Designing a minibinder against a SnoaL-like protein

The target is a SnoaL-like domain-containing protein from Gammaproteobacteria.

Target sequence: MSEPVHIDLVEAYICAYNDFDIAAMLALLDQDIIFENESNGEITASAQGKAAFEQLAVKAAAIFESRQQTLTELALEENAATAHIQYQARLAVDLPNGLKAQDTLELEGKTLFRFENNKITYIKDVS

Starting binder sequence: MEIYTLSEVERALKKLEKKEYPYLNQEVGNRQTVEYVKENGGKITPQEIKNLFFKMYGPSEAMLDMLTDFLIEVEKEKEKDDRRRGRHHHHR

This is the structural model for those sequences.
Amino acid sequence: MSEPVHIDLVEAYICAYNDFDIAAMLALLDQDIIFENESNGEITASAQGKAAFEQLAVKAAAIFESRQQTLTELALEENAATAHIQYQARLAVDLPNGLKAQDTLELEGKTLFRFENNKITYIKDVS
Amino acid sequence: MEIYTLSEVERALKKLEKKEYPYLNQEVGNRQTVEYVKENGGKITPQEIKNLFFKMYGPSEAMLDMLTDFLIEVEKEKEKDDRRRGRHHHHR
Repeated sequence: MSEPVHIDLVEAYICAYNDFDIAAMLALLDQDIIFENESNGEITASAQGKAAFEQLAVKAAAIFESRQQTLTELALEENAATAHIQYQARLAVDLPNGLKAQDTLELEGKTLFRFENNKITYIKDVS
Repeated sequence: MEIYTLSEVERALKKLEKKEYPYLNQEVGNRQTVEYVKENGGKITPQEIKNLFFKMYGPSEAMLDMLTDFLIEVEKEKEKDDRRRGRHHHHR
């Protein structure tokens, strides 16, 4: 079974995310990676292909002073994993209307991963 | 802290409908925003808008751009409403 490889991929992805290490994140991905964000059962954001994912990841990293995904549970299937995530972050800049960057953003959610050939082929953030 | 009404939210979203935000599905996101406000008693605060957008779209530059634009526009709509109500009450 490929469970140890898939665990390593998920942990490496989260570690790279937390370190702002875009190159390390990309190294784990298949060329045809599909990314989606789902809210209330609907897809609210998506990107297809490693080039689009890179653009999204670089720009997402730039908006934060700090960010942290904490893996609280990992459920494995043959070609997939569901990571339960506690998310904390601070923005790099203030927002209008009295919103300050120093306020911590906190979210809980899941990240669904799919794997093929020891690469991540699909990432969906679900909240 | 400011409190925005459903009509102010709807007008602000309308003003931004032709602006493009890469990778975001604005049709779905705008509908979820309107439904959130309806379920929240017809009102929403800036902090609630921030938390909603982060949950709804996920963190990205496009999401932050849209959030920023929306916060600015909804405040403009509230200011219009406040001036209209102030002038109306003052004259009556």

Every structure and binding outcome described here is a computational prediction rather than a measurement.

The first candidate carries the swap M1E at the binder's N-terminus, where Met1 has no steady contact with the target. The predicted change in binding is an increase. Glu1 makes no lasting contact either, so the interface does not explain the gain. This candidate becomes the template, the best design so far, on which new swaps are made.

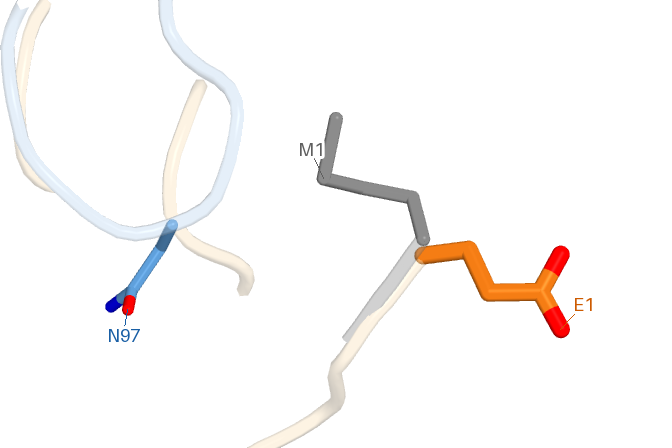
M1E is shown near target Asn97, with the old side chain in gray, the new one in orange and the target in blue. Throughout, dashed lines are the polar contacts of just the one model drawn; the description keeps to bonds found in a majority of the models.

Q32R changes a glutamine in binder helix 2 that hydrogen-bonds to target Ser39 and Glu42. The computed result is far weaker binding. Arg32 forms a salt bridge with target Glu42 and reaches Asn40, but leaves Ser39. A charge pair apparently cannot replace the shorter glutamine's well-placed hydrogen bonds, and the template keeps Gln32.

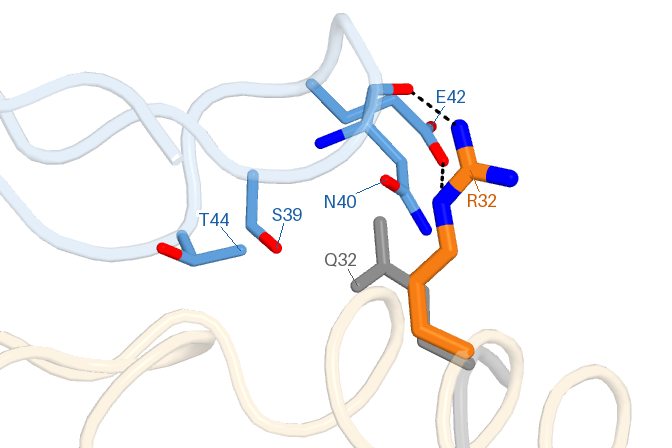
Q32R is shown with target Ser39, Asn40, Glu42 and Thr44.

F54M alters helix 3, where binder Phe54 rests against target Phe64, Leu91 and Leu105. With this swap, the binder is expected to bind worse. Met54 retains only target Leu105, and binder Leu64 also loses target Leu91. A flexible chain probably fills this hydrophobic patch less well than a flat ring. Phe54 stays.

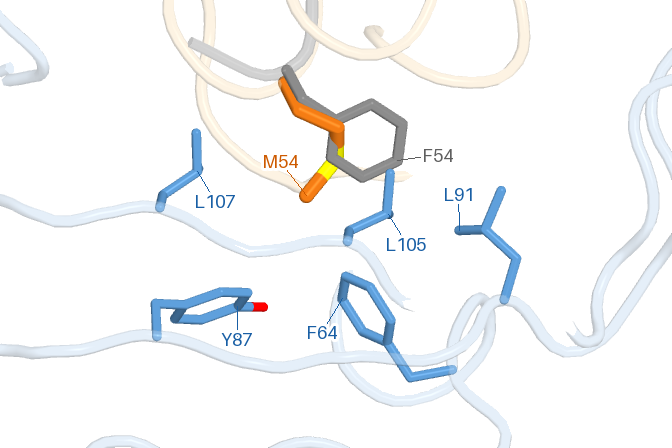
F54M is shown with target Phe64, Tyr87, Leu91, Leu105 and Leu107.

The next candidate combines Y4M, F54I and E61H. Binder Tyr4, in a loop, hydrogen-bonds to target Asn97, Phe54 occupies the hydrophobic patch, and Glu61 in helix 4 lies against target Lys59. Our calculations indicate that these swaps strongly disfavor complex formation. Met4 loses the hydrogen bond, Ile54 touches only target Leu105, and His61 still meets target Lys59. Binder Leu71 and Ile72 also lose contacts with the target's Pro96–Asn97 loop. The reduced packing resembles F54M, though blame cannot be assigned to one swap. The template is unchanged.

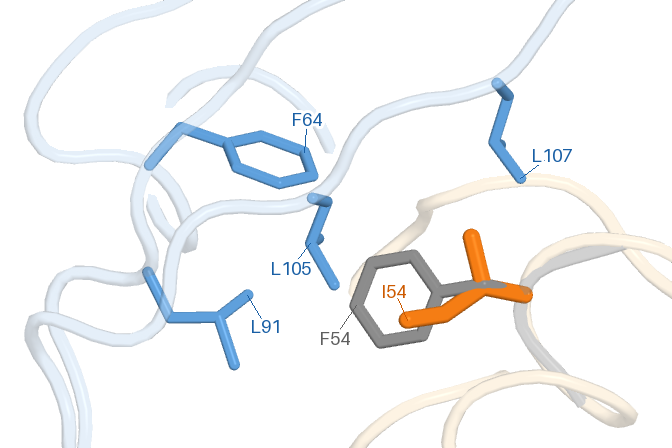
F54I is shown with target Phe64, Leu91, Leu105 and Leu107.

N25W, Q47V and M56H come together. Binder Asn25, in a loop, pairs backbone to backbone with target Thr44. In helix 3, Gln47 touches target Leu99, and the Met56 backbone bonds to target Asn37 and Thr44. The predicted change in binding is a large decrease. The binder cannot be placed reliably, so its new contacts are unknown. Bulky rings may hinder the close approach that backbone bonds require. None of the swaps is kept.

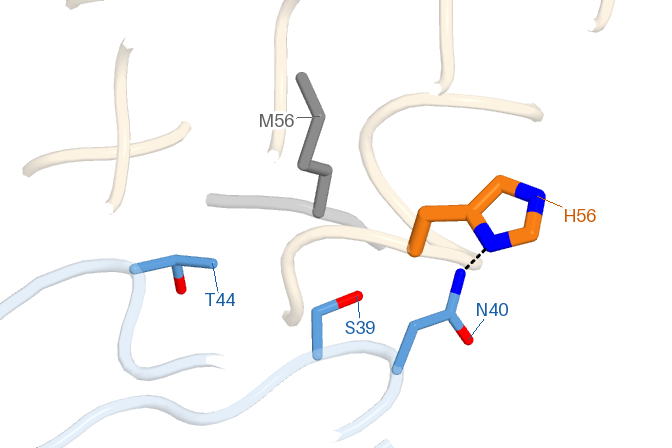
M56H is shown with target Ser39, Asn40 and Thr44.

V9A, N51Q and K80E fall in binder helices 1, 3 and 4. Of the old residues, only Asn51 reaches the target, grazing its Leu105. The computed result is tighter binding. None of the new side chains holds a steady contact, so any benefit may be indirect, perhaps through helix stability or overall charge. All three join the template.

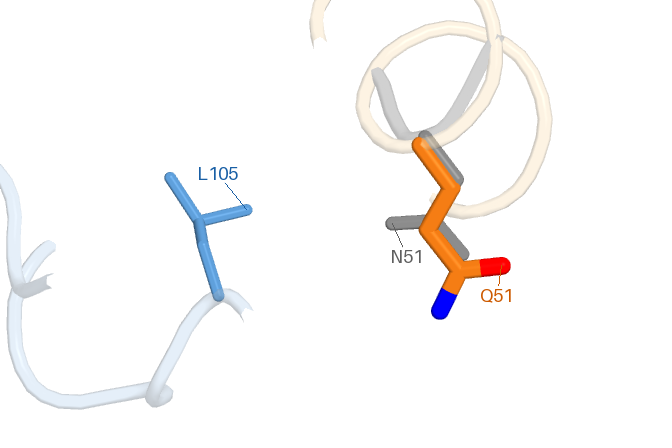
N51Q is shown with target Leu105.

F54Y adds a hydroxyl to binder Phe54, which now touches target Phe64 and Leu105. With this swap, the binder is expected to bind worse. Tyr54 keeps both partners and adds target Leu107, a reminder that extra contact need not help. Burying a polar hydroxyl may be costly, and together with F54M this suggests a preference for a wholly nonpolar ring. The template retains phenylalanine.

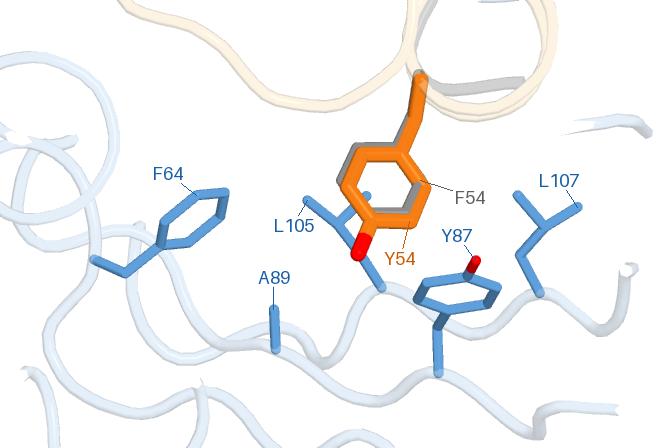
F54Y is shown with target Phe64, Tyr87, Ala89, Leu105 and Leu107.

E48Q removes a charge from binder helix 3, where Glu48 has no steady target partner. Our calculations indicate that the swap is roughly neutral toward complex formation. Gln48 also stays clear of the target, which probably explains the indifference. It is not carried forward.

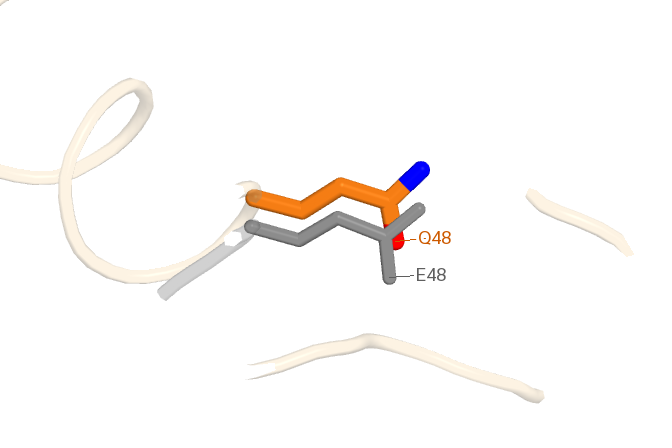
E48Q is shown with no target residue close enough to draw.

Another candidate joins Q32R with Q47E and E61A. Binder Gln32 bonds to target Ser39 and Glu42, Gln47 touches target Leu99, and Glu61 forms a salt bridge with target Lys59. The predicted change in binding is a large decrease. Arg32 again pairs with target Glu42, but bonds to Ser39 only through that residue's backbone. Glu47 sits near the like-charged target Asp103, and Ala61 cannot form the salt bridge. Q32R was very unfavorable alone, so the added cost of the other swaps is uncertain. The template stands.

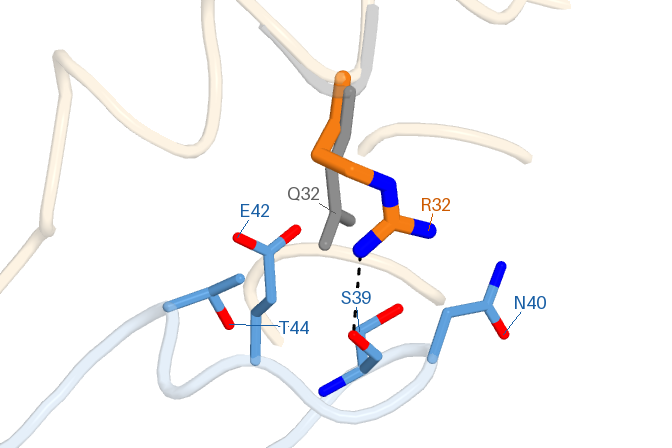
Q32R is shown in this combination with target Ser39, Asn40, Glu42 and Thr44.

P46Y, Y57L and L64I span binder helices 3 and 4. Pro46 lies against target Asn97 and Leu99, Tyr57 against target Thr44, and Leu64 against target Ile63, Leu91 and Leu95. The computed result is far weaker binding. Tyr46 keeps only target Leu99, Leu57 merely brushes the target's strands, and Ile64 keeps only target Ile63. Binder Tyr4 also loses its hydrogen bond. Shape seems to matter here as well as hydrophobicity, although the effects cannot be separated. All three are dropped.

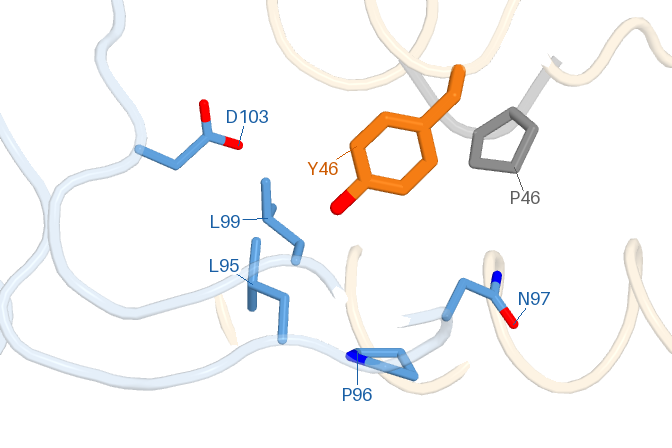
P46Y is shown with target Leu95, Pro96, Asn97, Leu99 and Asp103.

Y4Q, Q32T and M56H involve binder residues that hydrogen-bond to the target: Tyr4 to Asn97, Gln32 to Ser39 and Glu42, and the Met56 backbone to Asn37 and Thr44. Our calculations indicate that the set strongly disfavors complex formation. No dependable bound arrangement emerges. Both candidates containing M56H so far share this result, which casts suspicion on histidine without isolating it. The template is unchanged.

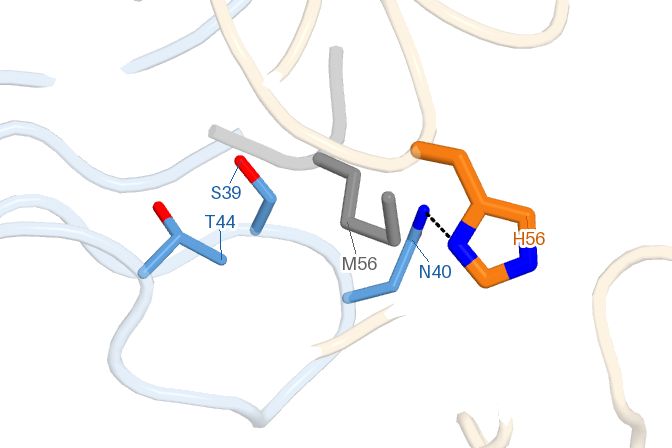
M56H is shown in this combination with target Ser39, Asn40 and Thr44.

Q47I, K55Q and L71T follow. In binder helix 3, Gln47 touches target Leu99 and Lys55 meets target Ser127. In helix 4, Leu71 rests on target Pro96 and Leu99. The predicted change in binding is a large decrease. Ile47 has no steady partner, Gln55 packs against target Leu107, and Thr71 against target Asn97. The backbone hydrogen bonds from positions 55 and 71 survive, so lost packing along the target's loop is a plausible cause. These swaps are discarded.

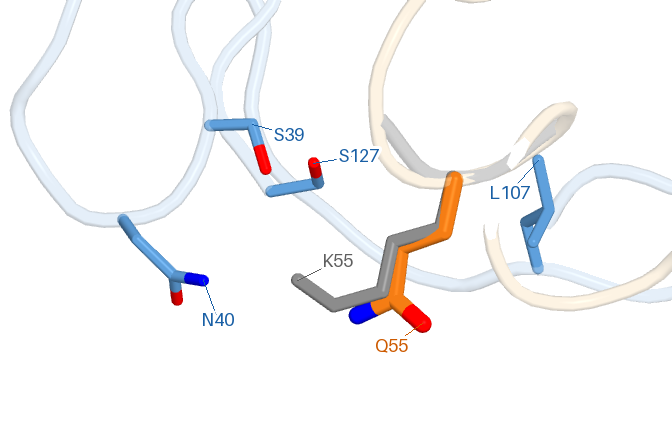
K55Q is shown with target Ser39, Asn40, Leu107 and Ser127.

R85N lies late in binder helix 4, where Arg85 makes no lasting target contact. The computed result is essentially unaltered binding. Asn85 is equally uninvolved, as suits a position away from the interface, and the template keeps arginine.

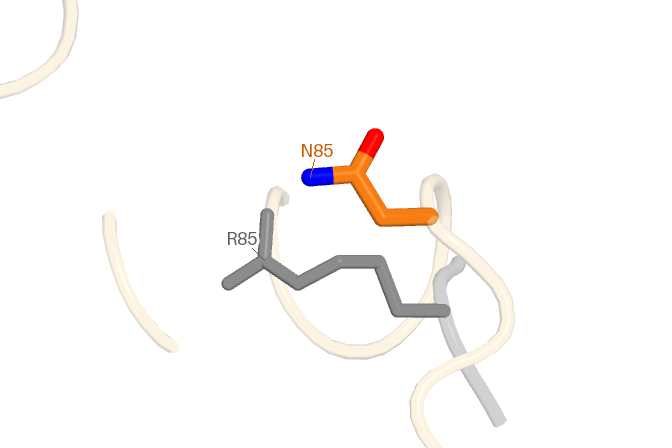
R85N is shown with no target residue near enough to draw.

R31H, Q32H and L67V are tried together. In binder helix 2, Arg31 forms a salt bridge with target Glu42 beside the hydrogen bonds of Gln32, while Leu67 in helix 4 touches target Leu95. With these swaps, the binder is expected to bind far worse. Its placement is too uncertain to read contacts from. Histidine is shorter than arginine and mostly uncharged, so the polar network may be disrupted. The template stands.

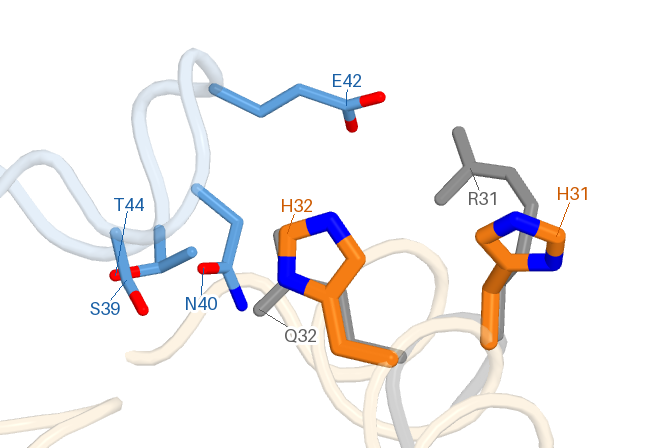
Q32H and R31H are shown with target Ser39, Asn40, Glu42 and Thr44.

K43E reverses a charge in a binder loop, where Lys43 has no steady target partner. Our calculations indicate that it is about neutral toward complex formation. Glu43 finds no partner either, suggesting that charge matters little here. The swap is not kept.

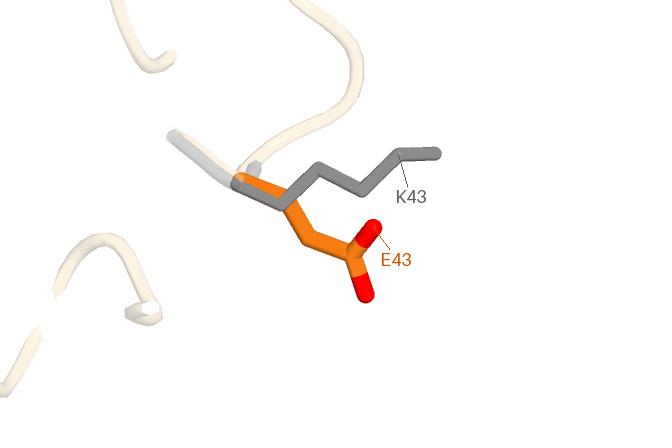
K43E is shown with no target residue within drawing range.

T33I, K50L and V74L fall in binder helices 2, 3 and 4. Thr33 and Val74 have no steady target contacts, while Lys50 lies against target Leu95 and Leu99. The predicted change in binding is an increase. Leu50 nestles among target Leu91, Leu99 and Leu105, Ile33 remains off the interface, and Leu74 grazes target Asn97. Replacing a charged side chain among leucines with a nonpolar one is a likely explanation, but no candidate tests K50L alone. All three enter the template.

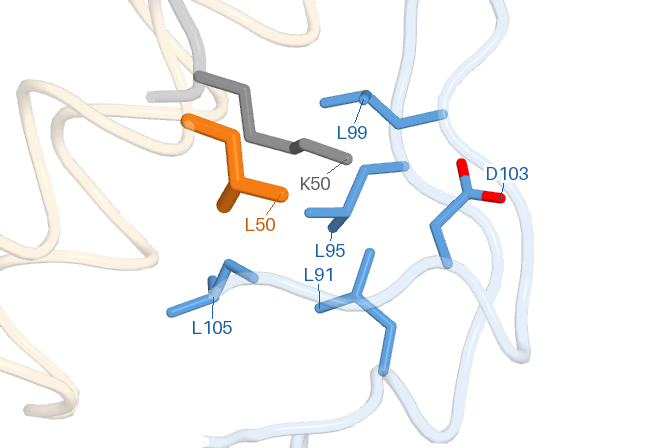
K50L is shown with target Leu91, Leu95, Leu99, Asp103 and Leu105.

Y23H, V28Y and L50I are made on this template. Binder Tyr23, in a loop, pairs its backbone with target Ser46 and leans on Ala52, Gln55 and Leu56 of a target helix. Binder Val28 in helix 2 touches target Glu42, and Leu50 sits in the leucine cluster. The computed result is far weaker binding. The binder shifts, with His23 moving to target Thr44, Tyr28 to target Asn40, and Ile50 to target Leu95 and Ala101. Binder Asn25 loses its backbone pairing and Arg31 its salt bridge. The new shapes may together pull the binder out of register with the target's strand, and none is kept.

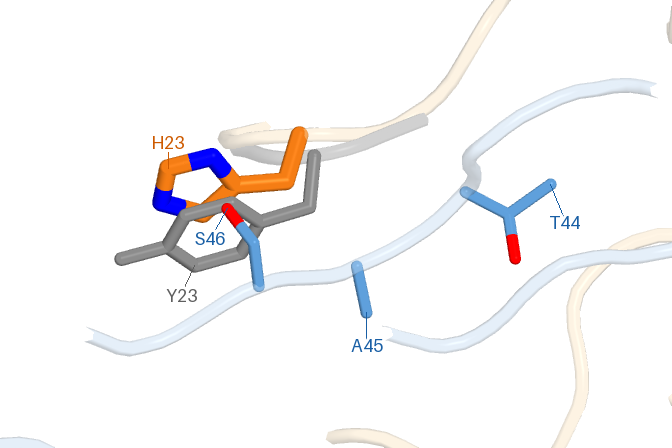
Y23H is shown with target Thr44, Ala45 and Ser46, with the old binder laid onto the new pose.

The best design overall carries M1E, V9A, T33I, K50L, N51Q, V74L and K80E. It is predicted to bind far better than the starting binder, and its interface is modelled with confidence.

Final binder sequence: EEIYTLSEAERALKKLEKKEYPYLNQEVGNRQIVEYVKENGGKITPQEILQLFFKMYGPSEAMLDMLTDFLIELEKEKEEDDRRRGRHHHHR

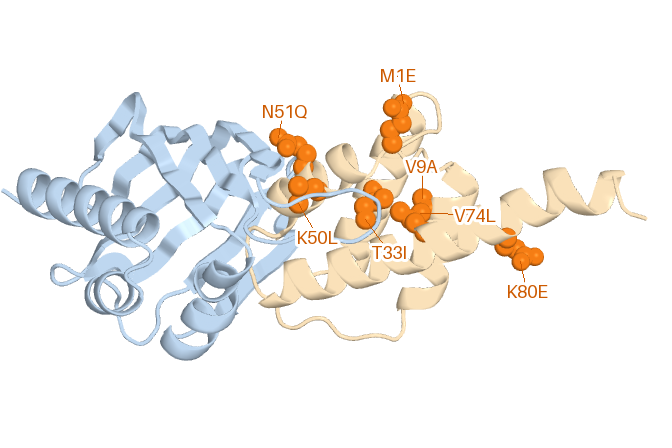
The final complex is shown with the target in pale blue, the binder in pale orange and the side chains that differ from the start as orange spheres.

Along the target's strands, the predictions favor precise polar contacts. Binder Tyr23 and Asn25 pair their backbones with target Ser46 and Thr44, and the Met56 backbone bonds to target Asn37 and Thr44. Binder Arg31 supplies a positive charge for target Glu42, while position 32 favors glutamine over arginine for bonding to target Ser39 and Glu42.

On the target's hydrophobic surface, the predictions favor nonpolar side chains of matching shape: phenylalanine at binder position 54 against target Phe64 and Leu105, leucine at 50 among the target's leucines, and binder Pro46, Leu71 and Ile72 along the target loop from Pro96 to Leu99, where binder Tyr4 adds a hydrogen bond.

The clearest predicted liabilities, each tested alone, are arginine at binder position 32 and methionine or tyrosine at 54. Combined swaps argue more tentatively against histidine at 56, an acidic side chain near target Asp103, and replacing interface leucines with beta-branched residues. Swaps confined to positions with little or no target contact are predicted to be neutral or helpful, though the contacts do not explain the gains.